Editing a minibinder against a Chlamydiota enzyme

The target is 2-C-methyl-D-erythritol 2,4-cyclodiphosphate synthase from Chlamydiota.

Target sequence: MTIRTGIGQDSHRFVSEESSKTCILGGVIFDNAPGMLANSDGDVVLHAICNAISSVTGIRILGTIADELLEKDGITDSSVYLHKAIETLGDKKINHVAITIEAKKPIIGKRLDDMRAKIAEIMDIDITSVGITATSGEGLTACGRGEGIQVFAIITTNQ

Starting binder sequence: QVSFDEFLSYYSEQELKDARIGINRRRKREGEPPLEDDEEFKRIMYANNLNFFGPEGLEEYLRRR

Predicted starting complex, target first:
Amino acid sequence: MTIRTGIGQDSHRFVSEESSKTCILGGVIFDNAPGMLANSDGDVVLHAICNAISSVTGIRILGTIADELLEKDGITDSSVYLHKAIETLGDKKINHVAITIEAKKPIIGKRLDDMRAKIAEIMDIDITSVGITATSGEGLTACGRGEGIQVFAIITTNQ
Amino acid sequence: QVSFDEFLSYYSEQELKDARIGINRRRKREGEPPLEDDEEFKRIMYANNLNFFGPEGLEEYLRRR
């Protein structure tokens, strides 16, 4: 049995108040926050997971396959990007996904279990294998001050 | 197979706008004029998604969105 651990990060600014872009985090819609400024749907949580997988495999998804999906097929749905990332794992199995979110808005706590369930569904793993924490970081960063959202994700795999 | 109209019903105007920007970025990079006709863009997006997912795959994907 071979165990490998990957870490990924992503961050996005909020769109302007004139935009009607939907805020989607971990595949869950948040009604009371602006969406993310991104070429895609801006799901920064799923993007961080994609980058964690790339850290295990050495295969880029964001900046390569995801750009191709968007630019050729018009696919802005980050769950499709994540499915592509999971395909690159081959016969590696996902043991756990640990996620931390730094944001002032939206309030994550009430939707945390919904996010865990949705991420588990997208990744085809048990909900107990998805862990999420969230903090404003006492406003010490731009994201903690409400300019955007930063996410780190750690994935543990075995073979 | 999912029809064109049914396909479009799964997308918000913002999602379609973002997709069009992405496709036009590729066209600009390849020296092609941007898609300025909304119907033409939507037909191209639909055809490309059918090709990427396949007919059954697209139906399943849209059902799970």

All structures, and all verdicts on how an edit affects binding, are computed rather than measured.

The first variant makes the edit M45L in helix 3 of the starting binder, the initial reference. M45 only grazes target D73 and G74. Predicted binding is stronger, and this variant becomes the reference. L45 rests against target G74, so the branched leucine probably fits this glycine-bearing loop better than flexible methionine does.

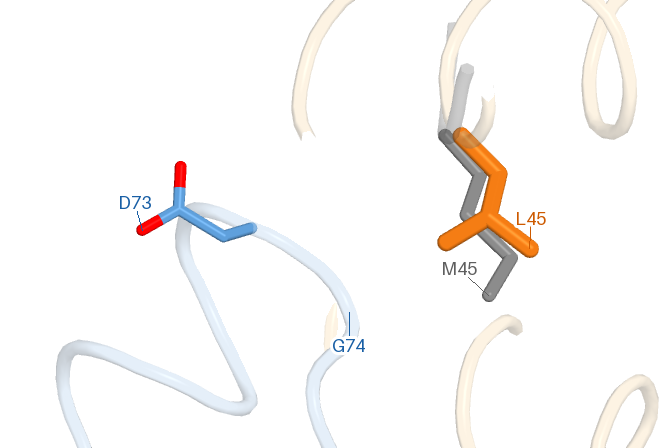
M45L beside target D73 and G74, with the old side chain gray, the new one orange and target residues blue. These views use one predicted model apiece and draw its polar contacts as dashes; the discussion ignores those that don't recur across predictions.

The next variant combines Q14N, R26Y and F52Y. In helix 2, Q14 touches target K21, while R26 lies against target E71 and K72 and hydrogen-bonds to the E71 backbone. In helix 3, F52 covers target L69, D73, I75, V80 and K84. Predicted binding is much weaker, and the edits are dropped. N14 adds hydrogen bonds to target S20, and Y52 adds one to target K84 but leaves D73 and V80. Y26 lacks the backbone bond. Losing arginine may be the cost, though this variant alone cannot separate the edits.

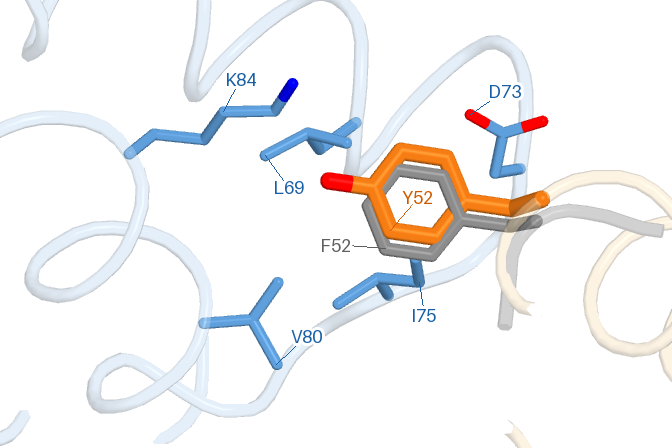
F52Y with target L69, D73, I75, V80 and K84.

R25Y, R26H and N48R come together. R25 touches target E71, R26 holds target E71 and K72, and N48 in helix 3 touches target D73 and hydrogen-bonds to the K72 backbone. The result is far weaker predicted binding, so the reference stays. The binder shifts: Y25 meets target L37, A38 and N39, H26 moves to target N39, D67 and L70, and R48 bonds to the target E71 backbone. Binder D18 loses its salt bridge to target K21. The new contacts apparently do not repay the loss of the original arrangement.

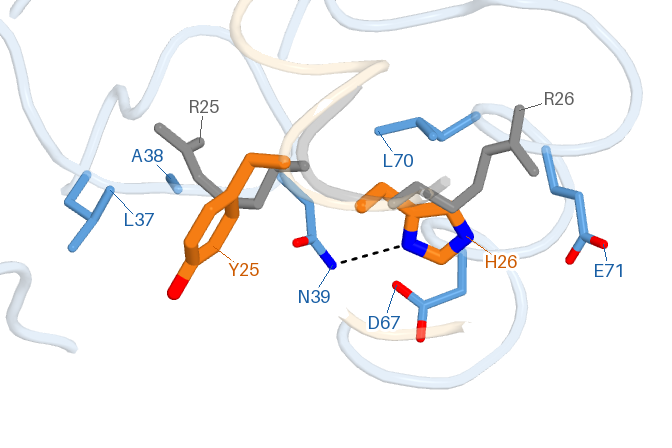
R26H and R25Y, with the old binder overlaid on the new pose, near target L37, A38, N39, D67, L70 and E71.

Another variant carries I23L, L45F and R64L. I23 in helix 2 and L45 both sit on target G74, and the backbone of R64 in helix 4 hydrogen-bonds to target K118. Predicted binding weakens sharply, and none is kept. These contacts survive and L23 also reaches target K72 and D73, but the binder moves, breaking the D18 salt bridge to target K21 and the R26 bond to target E71. Altered shape and bulk over G74 may displace it.

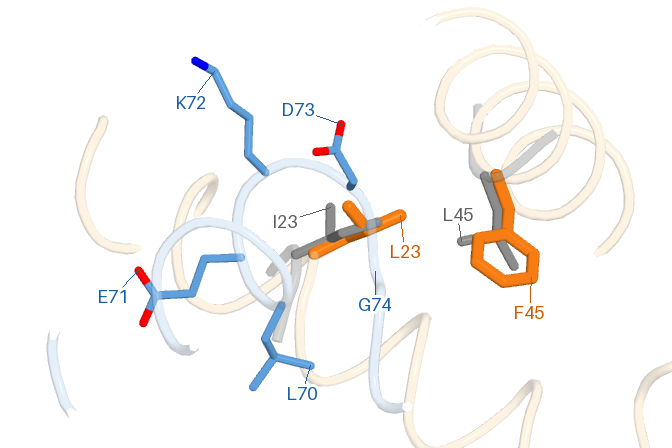
I23L and L45F beside target L70 through G74.

R26Y is now made alone, replacing the arginine that contacts target E71 and K72. It gives much weaker predicted binding and is dropped. Y26 touches both residues but makes no bond to the E71 backbone, and binder F52 loses target D73. A rigid, neutral ring seems a poor substitute for a long, positive side chain near acidic E71.

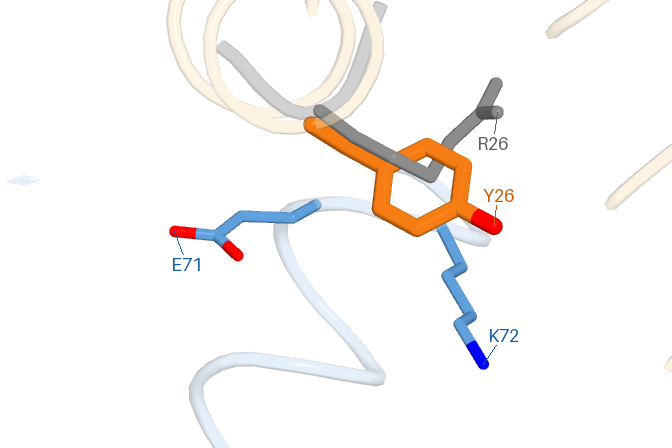
R26Y next to target E71 and K72.

Q14N, N49H and F52Y follow. Q14 touches target K21, N49 in helix 3 hydrogen-bonds to the target D73 backbone, and F52 covers the patch around target I75 and V80. Predicted binding comes out stronger, and all three edits enter the reference. N14 keeps K21 and bonds to the side chain and backbone of target S20. H49 trades the D73 bond for contact with I75, and Y52 retains the phenylalanine's contacts. The S20 bonds and the I75 packing may both help, but no edit is isolated. The result also points to R26Y as the likely liability in the earlier combination with Q14N and F52Y.

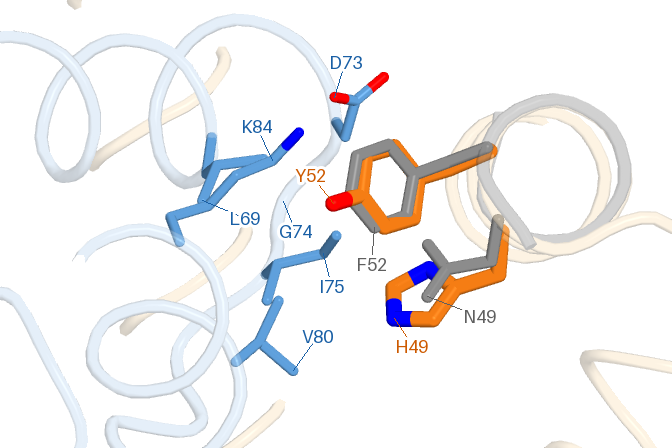
F52Y and N49H among target L69, D73, G74, I75, V80 and K84.

R26Y is applied to this new reference, where R26 touches target E71 and K72 without the backbone hydrogen bond. Predicted binding is far weaker, and arginine stays. Y26 keeps both neighbors, and binder I23 gains target D73. The hydrogen bond therefore cannot be the whole explanation, and arginine's charge or flexibility probably matters.

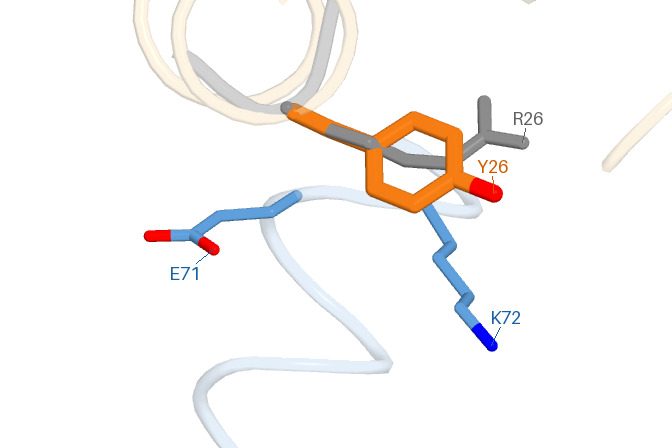
R26Y with target E71 and K72.

K17E reverses a charge in helix 2, where the lysine has no persistent target contact. Predicted binding is about the same, and the edit is not retained. E17 also makes no lasting contact, which may explain the tolerance. Binder R25 gains a salt bridge to target E71 without evident benefit.

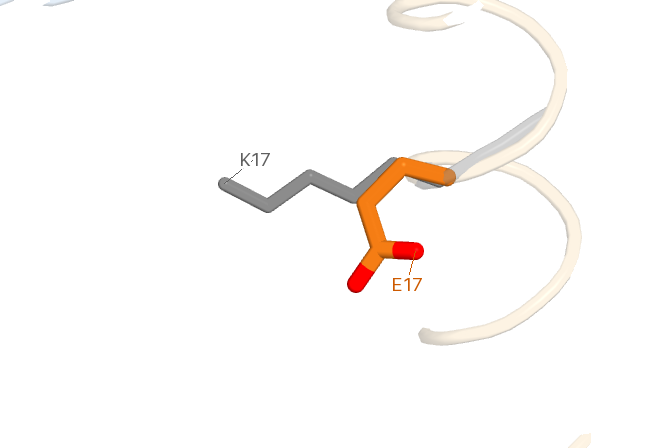
K17E, with no target residue near enough to draw.

H49Y replaces the histidine resting on target I75. This variant has weaker predicted binding and is set aside. Y49 keeps I75, and both it and binder Y11 form hydrogen bonds to target D77, but binder N48 loses its bond to the target K72 backbone. The larger ring may win its new contact at the expense of a more useful one next door.

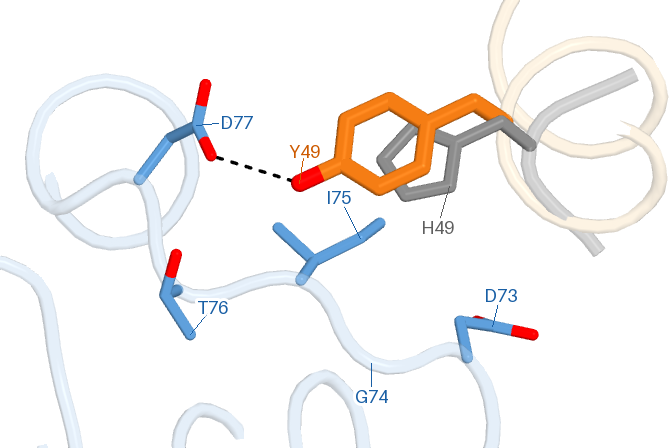
H49Y along target D73 through D77.

R26H changes the arginine lying against target E71 and K72. Predicted binding becomes much weaker, leaving the reference as it is. H26 touches the same pair, and binder I23 picks up target D73. Histidine is shorter and mostly neutral, so it probably cannot supply arginine's reach and charge.

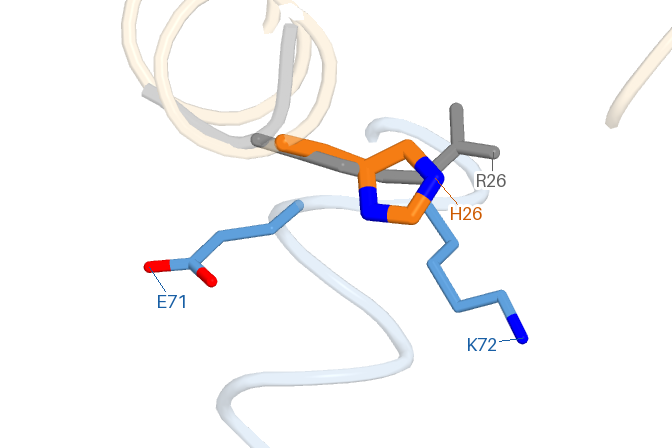
R26H beside target E71 and K72.

The next edits are I23R, R25Q and Y52S. I23 sits on target G74, R25 brushes target N39 and E71, and Y52 spans target L69, D73, I75, V80 and K84. Predicted binding is far weaker, and the variant is discarded. The binder cannot be placed reliably, so its new contacts are unknown. Removing the ring from a largely hydrophobic patch and putting a charge against G74 are both plausible causes.

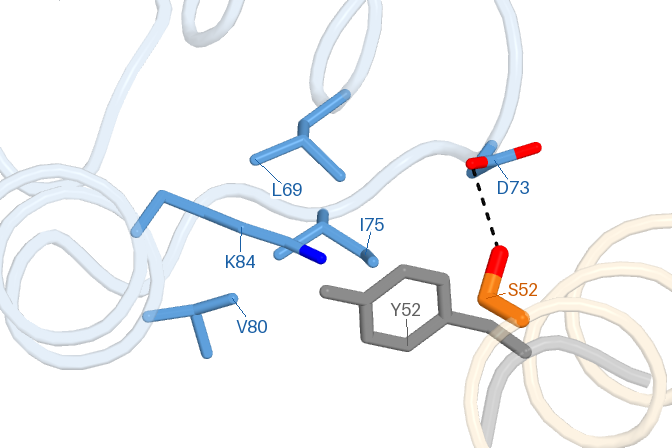
Y52S with target L69, D73, I75, V80 and K84.

G22V adds a side chain in helix 2, where glycine lightly contacts target L70 and E71. Much weaker predicted binding follows, and glycine is kept. V22 presses on target N39, L70 and E71, while binder N14 loses target K21 and binder Y52 loses target K84. Branched valine may act as a wedge in a tight space.

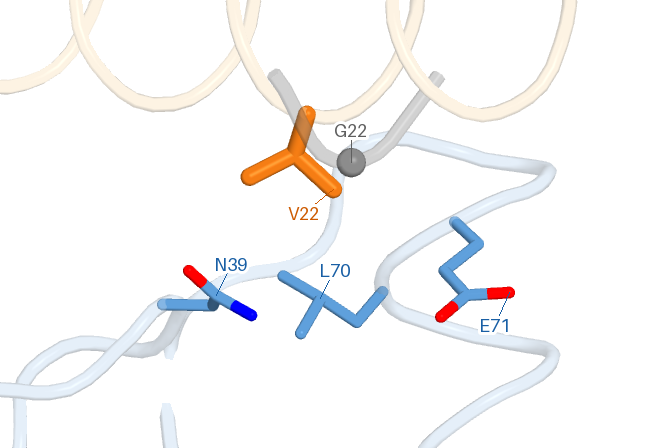
G22V near target N39, L70 and E71.

F53M alters a helix 3 residue that only skims target I75 and V80. Predicted binding is much weaker, so F53 remains. M53 skims the same residues, and the contacts do not explain the loss. The ring might support the binder's own fold.

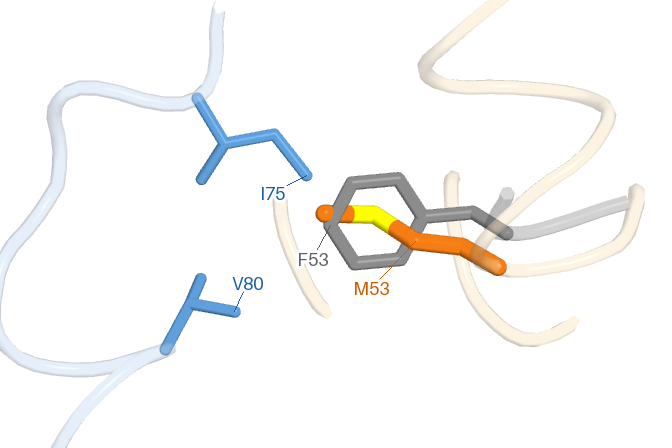
F53M beside target I75 and V80.

E15I replaces a helix 2 glutamate in marginal contact with target T76. Predicted binding hardly changes, and the reference stands. I15 is just as marginal, suggesting that this position contributes little.

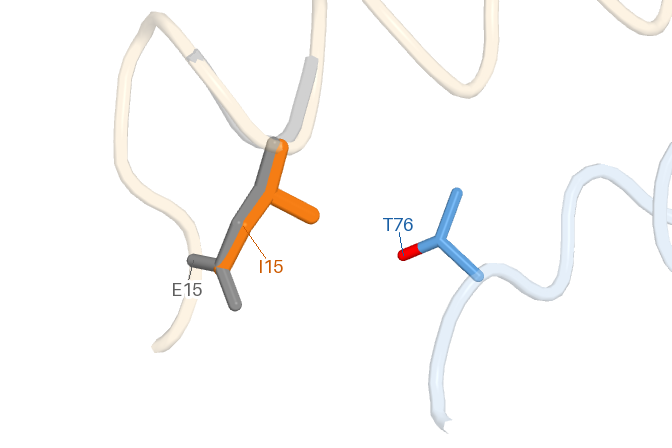
E15I next to target T76.

R26E reverses the charge of the residue touching target E71 and K72. The variant is predicted to bind far more weakly and is dropped. E26 keeps both contacts but puts its negative charge close to E71. Repulsion likely adds to the cost of losing arginine.

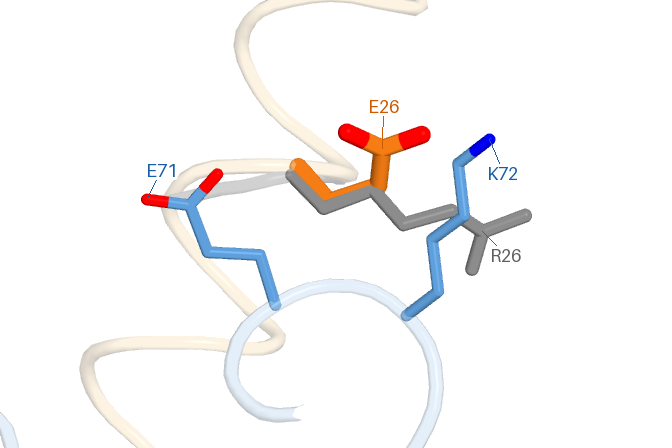
R26E facing target E71 and K72.

G22A puts a methyl group on the glycine that grazes target L70 and E71. Predicted binding stays about level, and the edit is not carried forward. A22 settles against L70. There seems to be room for alanine, unlike valine, but no reward for filling it.

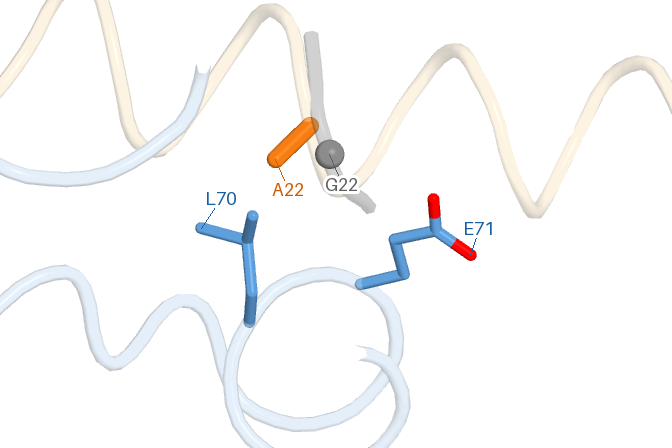
G22A with target L70 and E71.

I21A shortens a helix 2 residue that has no lasting contact with the target. Predicted binding is stronger, making this variant the reference. A21 has no lasting contact either, but binder R25, one turn away, now touches target N39 and forms a salt bridge with E71. The effect is probably indirect, perhaps through alanine's preference for helices or extra room for R25. The same bridge appears with K17E without a gain, so it is an incomplete explanation.

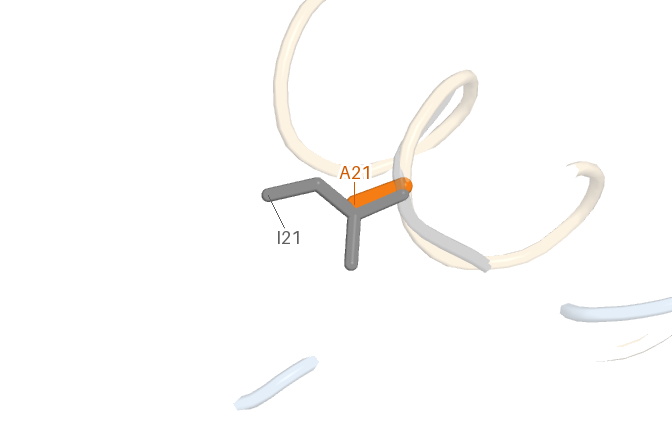
I21A, with no target residue close enough to show.

N48D changes the asparagine that touches target D73 and hydrogen-bonds to the target K72 backbone. Predicted binding turns much weaker, and N48 stays. D48 still touches D73, but the bond is gone. Aspartate lacks the amide's hydrogen-bond donor and brings a negative charge beside an acidic residue, which likely accounts for the loss.

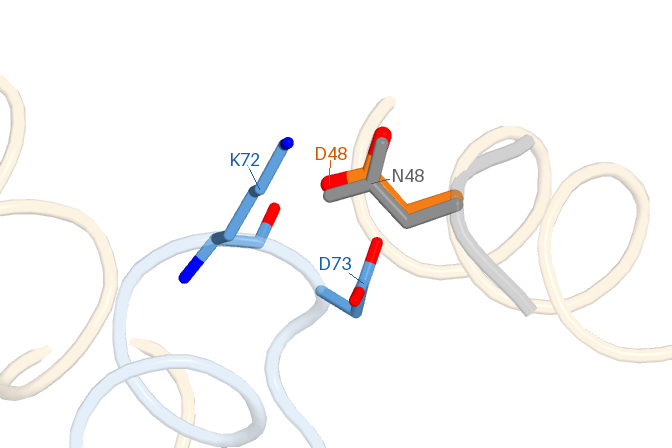
N48D beside target K72 and D73.

The best design carries Q14N, I21A, M45L, N49H and F52Y. Its predicted binding is far stronger than that of the start, and its interface is modelled with confidence.

Final binder sequence: QVSFDEFLSYYSENELKDARAGINRRRKREGEPPLEDDEEFKRILYANHLNYFGPEGLEEYLRRR

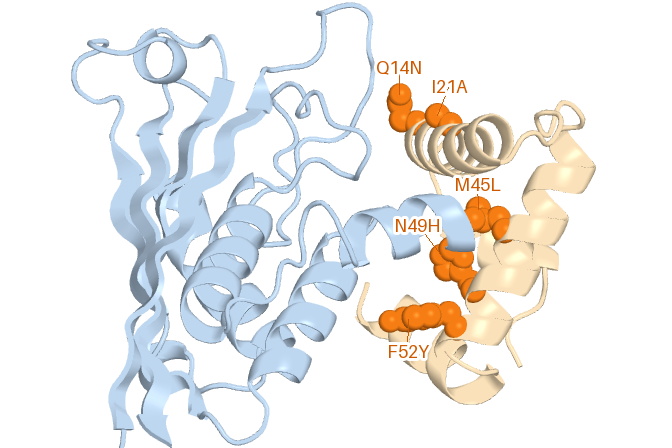
The whole final complex, with the target pale blue, the binder pale orange and side chains that differ from the start as orange spheres.

The predictions favor a binder that fits closely around target E71 through I75. They call for arginine at binder position 26, joined by R25 and R29 around target E71, and for asparagine at 48 to bond with the target K72 backbone. Aliphatic A19, I23 and L45 of the binder cover target G74. Histidine suits position 49 better than tyrosine, an aromatic ring at 52 covers target L69, I75, V80 and K84, and phenylalanine is preferred to methionine at 53. Small residues are favored at 21 and 22. Binder N14 and D18 make polar contacts with target S20 and K21, and binder Y61 bonds to target D77, although none of these three is edited alone.

The predictions disfavor tyrosine, histidine or glutamate at binder position 26, aspartate at 48 and valine at 22. They also disfavor the combinations that shift the binder, including the one that adds bulk over target G74. Extra contacts tend not to pay when they disturb the existing hold on this stretch of the target.